Scientist: Our target is a bleomycin resistance protein from Balneolaceae, and the binder is a 93-residue minibinder.

The target sequence is: MISFKMAGPVLASLNILDSVQFYEDKLGFRRTFCDEGYGIVVRNGIPIHFWHCDDKIFPENTSCYIYLNKGVDELFEEYEPHGVIHPNSTLEDHPWGMREFAILDNFGNLIRFGQNL

The starting binder is: SVEEEVRRLKALLARVIEKLAGQYTTEEAAELPSDEFVQIIADAFRELDPNVEVITFSIRGYYLAEWVFKGTDAIEAVSANQVRELIKEYHAQ

Computed backbone of the complex, before any changes:
């Protein structure tokens, strides 16, 4: 029997330490691995990985979606003061049944956070 | 709490390092291929605590072990190279 556990997004980074620090300082993640070529941060059992690249086109075109069981409003309130909320993706209800918002990280990776209505 | 979970995870790593430093010199740990050594590291975790889940993987030249206690959310990771350095530091004390 196949049983999936979770997905861990792999995002792009021009500087692994800077990405890891940003996620710790602004997004409430905790680092579990950090070296020049690769990084891993975790929050609420959800890992996010970073690979090192030399071209901003990669992080500026990379995105992922994180589903919340609860607390999307509280997360938005936590992130809003850090200035990370995507200007066109503030917290709102959508026709596809999700209450969601998006953030941009320090290199332009986009993360959407959504909770079922 | 996540802080307590992280402390437990790091305490287990310290025990793994003590165990492996007793089995391998600094030179021996350095000479083992990383794909073999990361499995040795994972086995050491499993031998020391039956409540830990450990996976290994490789990505971009890193060989990593990730471990988490059953029923908890905190995760820690370490590379084969980081363990080699920790064994070296242990022997240098």
């Amino acid at each position: 029997m196949i049983s999936f556990k979770m997905a861990g997004p792999v995002l792009a980074s021009l500087n692994i330490l800077d990405s890891v620090q940003f996620y710790e300082d602004k997004l409430g993640f905790r680092r579990t691995f950090c070296d020049e070529g690769y990084g891993i941060v975790v929050r609420n059992g959800i890992p996010i990985h970073f690979w090192h690249c030399d071209d901003k086109i990669f992080p500026e075109n990379t995105s992922c979606y994180i589903y919340l069981n609860k607390g999307v409003d509280e997360l938005f309130e936590e992130y809003e003061p850090h200035g990370v909320i995507h200007p066109n993706s503030t917290l709102e209800d959508h026709p596809w049944g999700m209450r969601e918002f998006a953030i941009l990280d320090n290199f332009g990776n986009l993360i959407r956070f959504g909770q079922n209505l | 709490s996540v802080e307590e979970e992280v402390r437990r995870l790091k305490a287990l790593l310290a025990r793994v390092i003590e165990k492996l430093a007793g089995q391998y010199t600094t030179e021996e740990a350095a000479e083992l291929p990383s794909d073999e050594f990361v499995q040795i590291i994972a086995d050491a975790f499993r031998e020391l605590d039956p409540n830990v889940e450990v996976i290994t993987f490789s990505i971009r030249g890193y060989y990593l072990a990730e471990w988490v206690f059953k029923g908890t959310d905190a995760i820690e990771a370490v590379s084969a190279n980081q363990v080699r350095e920790l064994i070296k530091e242990y022997h240098a004390q």

What does the site look like?

Colleague: It is mostly strands. The target presents aromatic F33, Y38, H49 and W51, aliphatic I40 and V42, and polar or charged K5, R30, T32 and D35. The binder meets them mainly with three strands and nearby loops. All the structures and binding outcomes we discuss are computed predictions, not measurements.

Scientist: The first variant combines R60F, L64W and Q82M. What happens?

Colleague: Binder loop residue R60 starts against target W51, L64 in strand 2 against target F33 and Y38, and Q82 in helix 4 against F33 too. The swaps are predicted to impair binding severely. No reliable pose emerges, so I cannot single out a cause, and the start remains the running best.

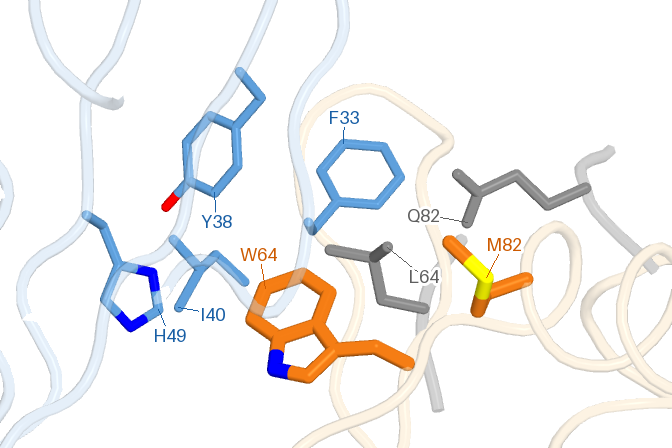
L64W and Q82M near target F33, Y38, I40 and H49, with old side chains gray, new ones orange and target residues blue. Dashes in these pictures mark polar contacts in a single prediction; the discussion ignores those that don't recur across predictions.

Scientist: What about D73S, in a binder loop?

Colleague: D73 only grazes target N44 and G45, and predicted binding is essentially unchanged. Serine grazes the same pair, which suggests the charge matters little here. The swap is not kept.

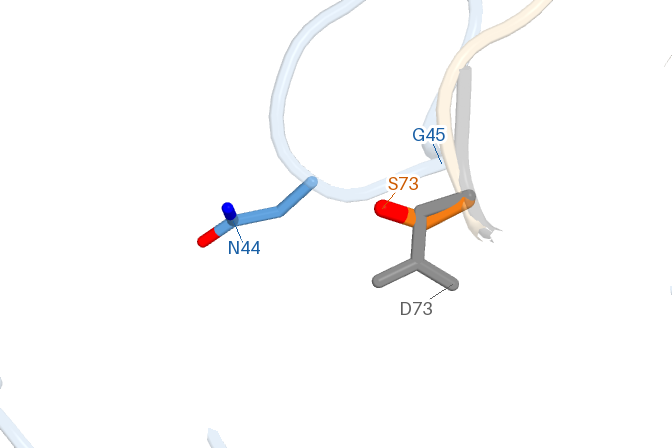
D73S beside target N44 and G45.

Scientist: And L64V, E66D and A77S together?

Colleague: Binder L64 rests on target F33 and Y38. Its strand neighbor E66 brushes target I40 and H49, while A77 in strand 3 brushes target T32, F33 and I40. The result is a large predicted loss, with no dependable pose. Shortening two side chains on one strand may leave the interface underfilled, though no swap is isolated.

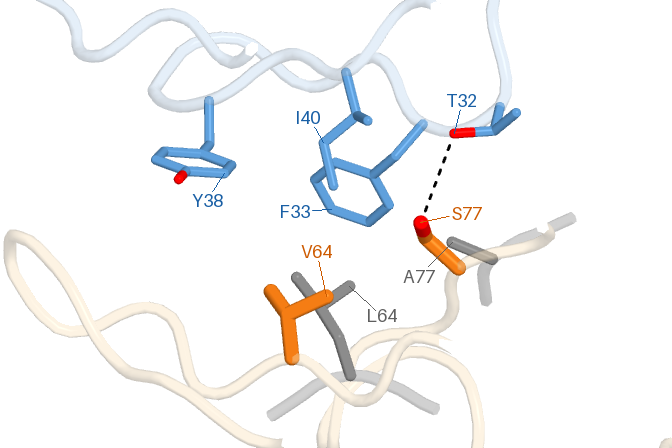
A77S and L64V with target T32, F33, Y38 and I40.

Scientist: What does L48T do in helix 3?

Colleague: Binder L48 has no lasting contact with the target, and expected affinity stays about level. Threonine makes none either, so we stay with the starting design.

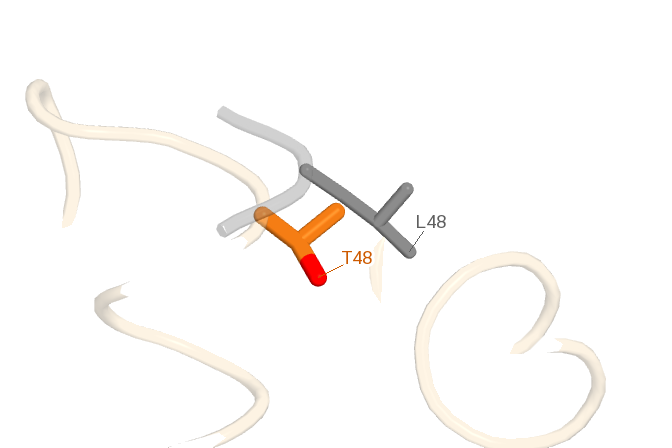
L48T, with no target residue close enough to draw.

Scientist: How do I59A, L64F and E66M fare?

Colleague: Binder I59, in strand 1, leans on target Y38. L64 lies on target F33 and Y38, and E66 skims target I40 and H49. This variant is predicted to improve binding and becomes the running best. A59 still touches Y38, F64 adds I40, and M66 meets target P47. Binder D73 and E76 also gain hydrogen bonds to target N44 and T32, respectively. Methionine may suit this largely nonpolar patch better than a carboxylate, which is costly to strip of water, but the gain belongs to the set.

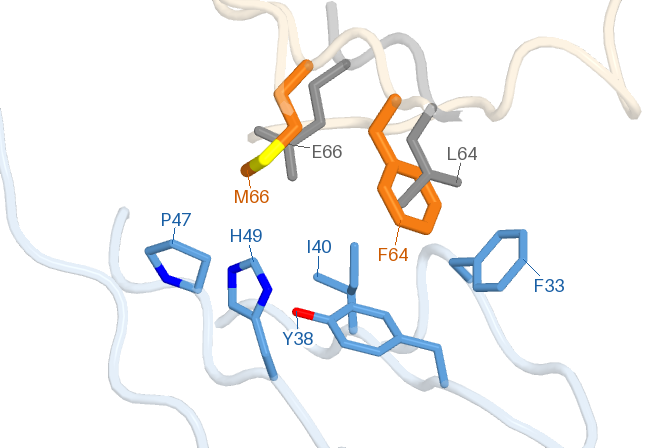
L64F and E66M among target F33, Y38, I40, P47 and H49.

Scientist: From there, what about R60Q, Y62F and E76Y?

Colleague: Binder R60 lies against target Y38 and W51. Y62, in strand 2, nestles among target F33, D35, G37 and Y38, hydrogen bonding to D35. E76, in strand 3, has a salt bridge to target R30 and a hydrogen bond to target T32. The combination is expected to reduce affinity sharply, and is dropped. The binder cannot be placed with confidence, perhaps because both the hydroxyl at 62 and the charge at 76 are gone.

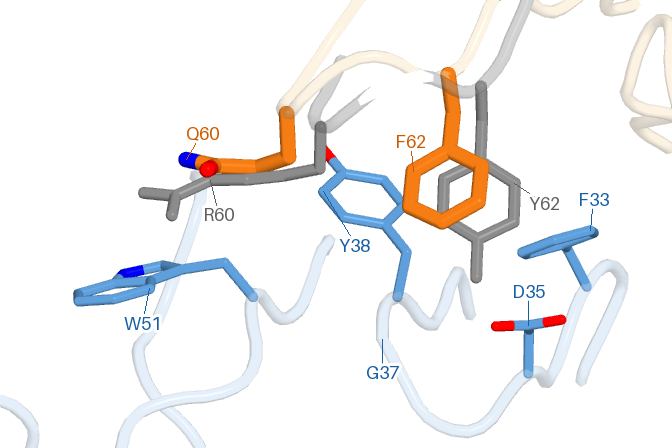
Y62F and R60Q with target F33, D35, G37, Y38 and W51.

Scientist: And A77H alone?

Colleague: In the running best, binder A77 makes a backbone hydrogen bond to target T32. The swap is predicted to strengthen binding and is carried forward. Histidine hydrogen bonds to T32 and packs against both it and target I40, so it probably fills space while satisfying a polar partner. Elsewhere, binder I55 gains contact with target K5, and M66 with target M6, while the D73 and E76 hydrogen bonds to target N44 and T32 disappear.

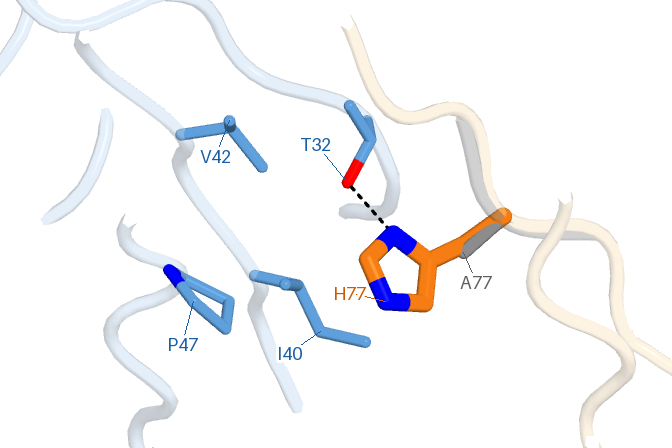
A77H near target T32, I40, V42 and P47.

Scientist: What comes of R60Y?

Colleague: Binder R60 touches target Y38 and W51. There is no appreciable predicted change. Tyrosine meets the same rings, apparently adding nothing, and arginine stays.

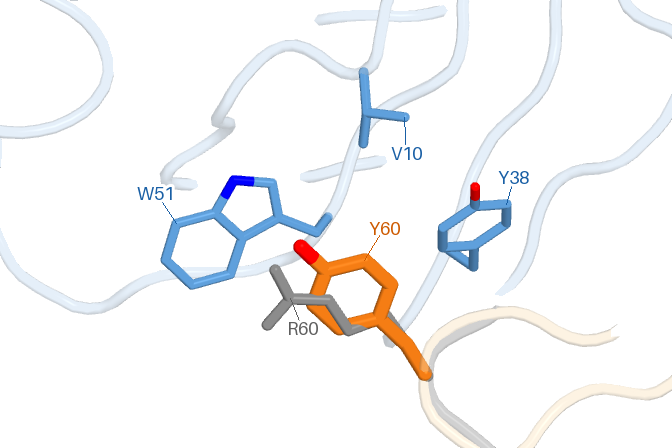
R60Y with target V10, Y38 and W51.

Scientist: And R60Q by itself?

Colleague: Starting from that same contact with target Y38 and W51, predicted binding again holds steady, and the running best stands. Glutamine reaches both rings, so the positive charge seems dispensable. That points toward Y62F or E76Y in the earlier triple swap, although the background differs.

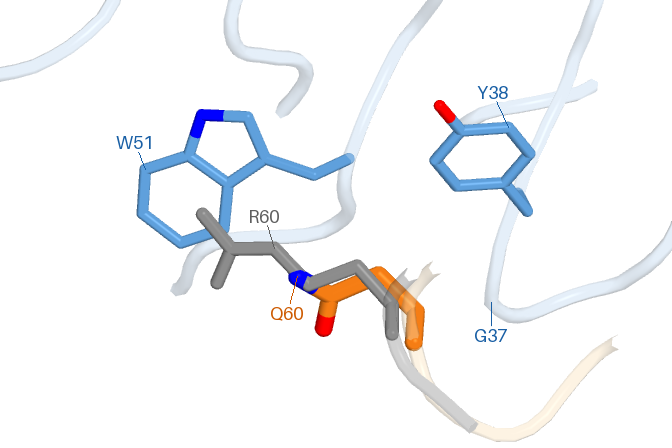
R60Q with target G37, Y38 and W51.

Scientist: What happens with F64L?

Colleague: Binder F64 spans target F33, Y38 and I40. Restoring leucine is expected to enhance affinity, giving a new running best. Leucine contacts only F33, so the contacts alone do not explain it; perhaps it fits more easily than a rigid ring. The earlier gain may therefore have come despite L64F, which shows why a swap that arrives in a group deserves a separate test.

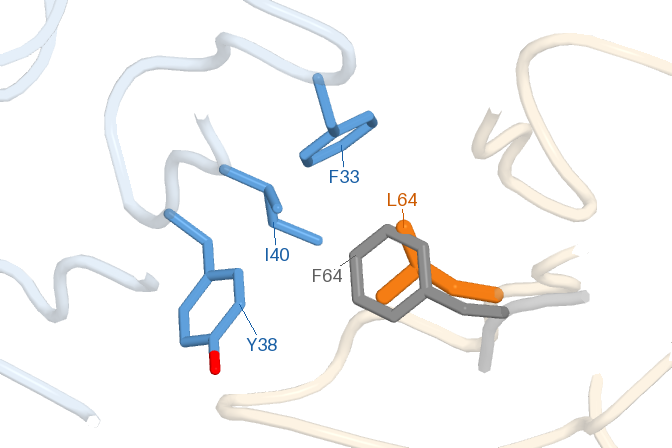
F64L beside target F33, Y38 and I40.

Scientist: How about H77Y?

Colleague: Binder H77 hydrogen bonds to target T32 and sits against T32 and I40. Tyrosine is predicted to weaken binding, so histidine stays. The new ring keeps that packing and reaches target P47, and binder E76 regains its bond to T32, but position 77 now bonds to T32 through the backbone. Histidine's own hydrogen bond may be worth more than extra bulk.

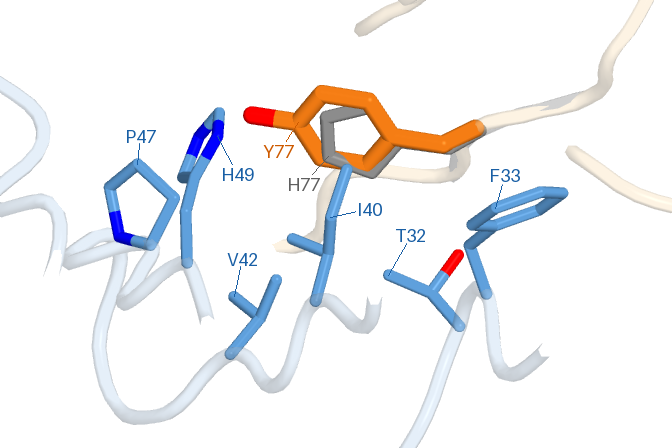
H77Y among target T32, F33, I40, V42, P47 and H49.

Scientist: What do A14P, W67Y and D73S do together?

Colleague: Binder A14 in helix 1 and W67 in strand 2 have no persistent target contact, and D73 skims target N44 and G45. The predicted effect is neutral, and none is kept. P14 and Y67 stay off the interface, S73 brushes only G45, and binder K10 comes near the like-charged target R30. Proline usually disturbs helices, so this does not establish that the fold tolerates it.

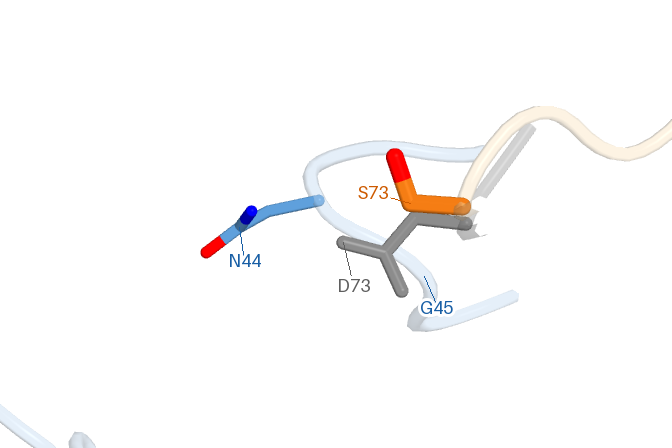
D73S next to target N44 and G45.

Scientist: And A74V, in the loop?

Colleague: Binder A74 makes glancing contact with target R30. Expected affinity hardly moves, so alanine remains. Valine touches R30 just as lightly. Binder D73 picks up packing against target N44 and a backbone hydrogen bond with target G45, but these seem to count for little.

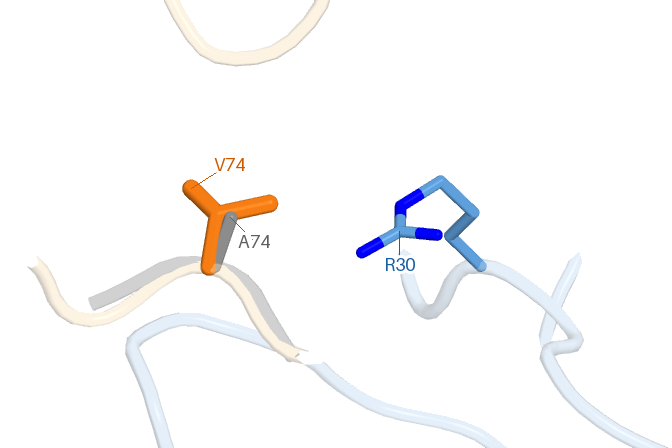
A74V beside target R30.

Scientist: What about E53R, I55R and L64V?

Colleague: In strand 1, binder E53 forms a salt bridge with target K5, while I55 now has no stable contact. L64 rests on target F33. These swaps are predicted to weaken binding greatly and are discarded, with no trustworthy pose to inspect. Arginines near K5 could repel it. L64V also appears in an earlier heavy loss, but is never tested alone.

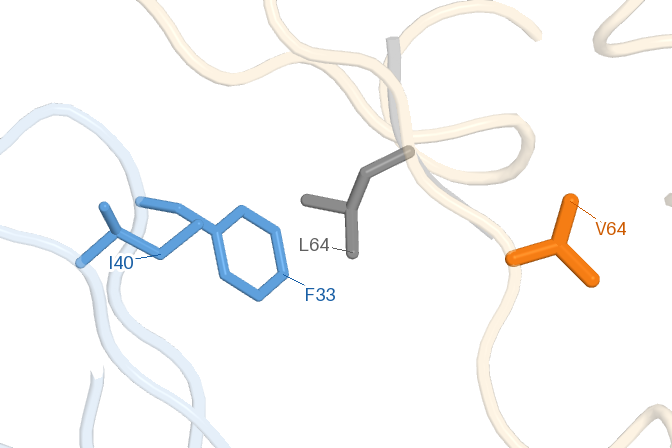
L64V near target F33 and I40, with the variant laid onto the earlier design's pose.

Scientist: How does F57Y fare?

Colleague: Binder F57, in strand 1, sits against target H49. The swap brings a predicted loss, and phenylalanine is retained. Tyrosine still meets H49, so the contacts offer no clear reason. Its hydroxyl may be partly buried without a partner.

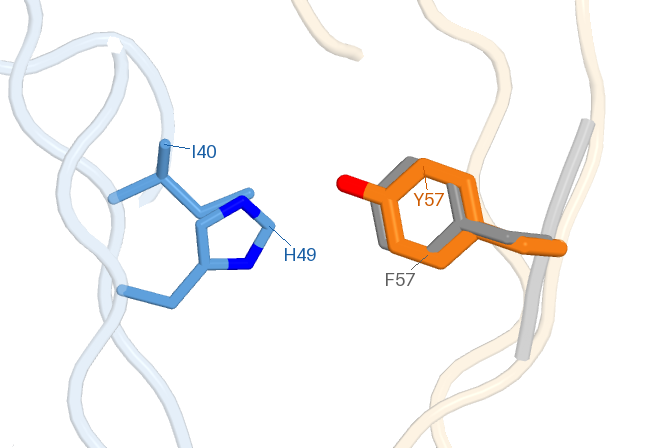
F57Y with target I40 and H49.

Scientist: What does E53D do?

Colleague: Binder E53 pairs with target K5, and binding is predicted to stay much the same. Aspartate preserves the salt bridge, suggesting that side chain length matters little here. The running best keeps glutamate.

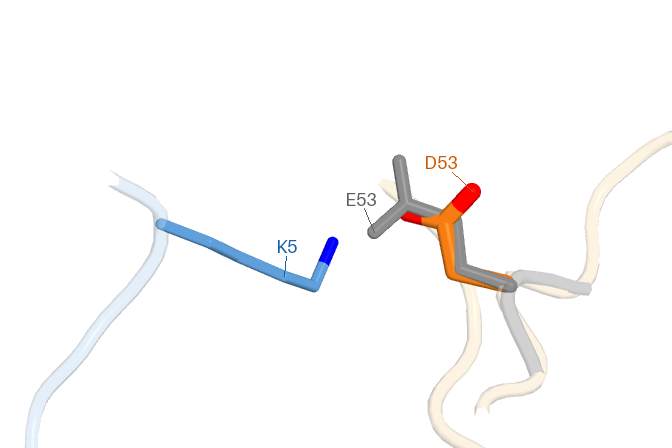
E53D beside target K5.

Scientist: And E31N, in helix 2?

Colleague: Binder E31 has no consistent partner on the target. Predicted affinity is about the same, presumably because asparagine has none either. The swap is left behind.

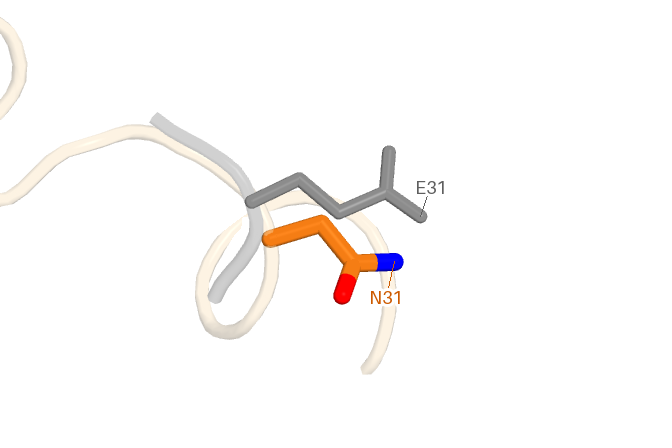
E31N, with no target residue near enough to show.

Scientist: What happens with Y62H?

Colleague: Binder Y62 touches target F33, D35, G37 and Y38, hydrogen bonding to D35 and the backbone of G37. This single swap is predicted to impair binding drastically and is rejected. No convincing pose remains. Histidine is probably too short to make those bonds while filling the same space.

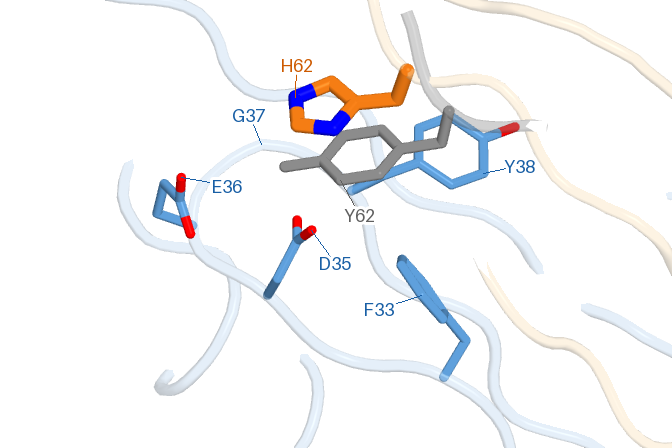
Y62H among target F33, D35, E36, G37 and Y38.

Scientist: Which design is best overall?

Colleague: The one carrying I59A, E66M and A77H, with leucine restored at 64. It shows a large predicted gain over the start, and its interface is modelled with confidence.

Its sequence is: SVEEEVRRLKALLARVIEKLAGQYTTEEAAELPSDEFVQIIADAFRELDPNVEVITFSARGYYLAMWVFKGTDAIEHVSANQVRELIKEYHAQ

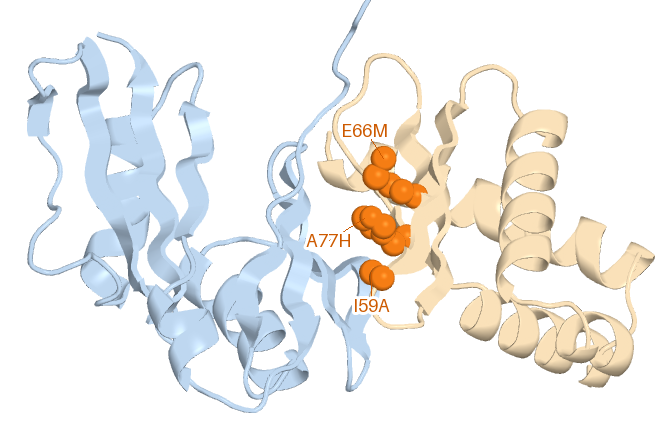
The final complex, with the target pale blue, the binder pale orange and side chains that differ from the start as orange spheres.

Scientist: So what does this target want from a binder?

Colleague: The predictions favor tyrosine at binder position 62, packing against target F33 and Y38 while bonding to D35 and G37. They favor histidine over alanine or tyrosine at 77, facing target T32 and I40; leucine over phenylalanine at 64, on target F33; and phenylalanine over tyrosine at 57, on target H49. Alanine at 59, by target Y38, and methionine at 66, by target M6, are supported only as part of a group.

Around that core, the favored design has acids at 53 and 76 pairing with target K5 and R30, and either acid serves at 53. Position 60 accepts arginine, tyrosine or glutamine, and the swaps tried at the fringe or away from the site change little. The predictions argue most clearly against histidine at 62. With less certainty, because the swaps come in combinations, they also discourage valine or tryptophan at 64, arginines near target K5, and removing the hydroxyl at 62 along with the acid at 76.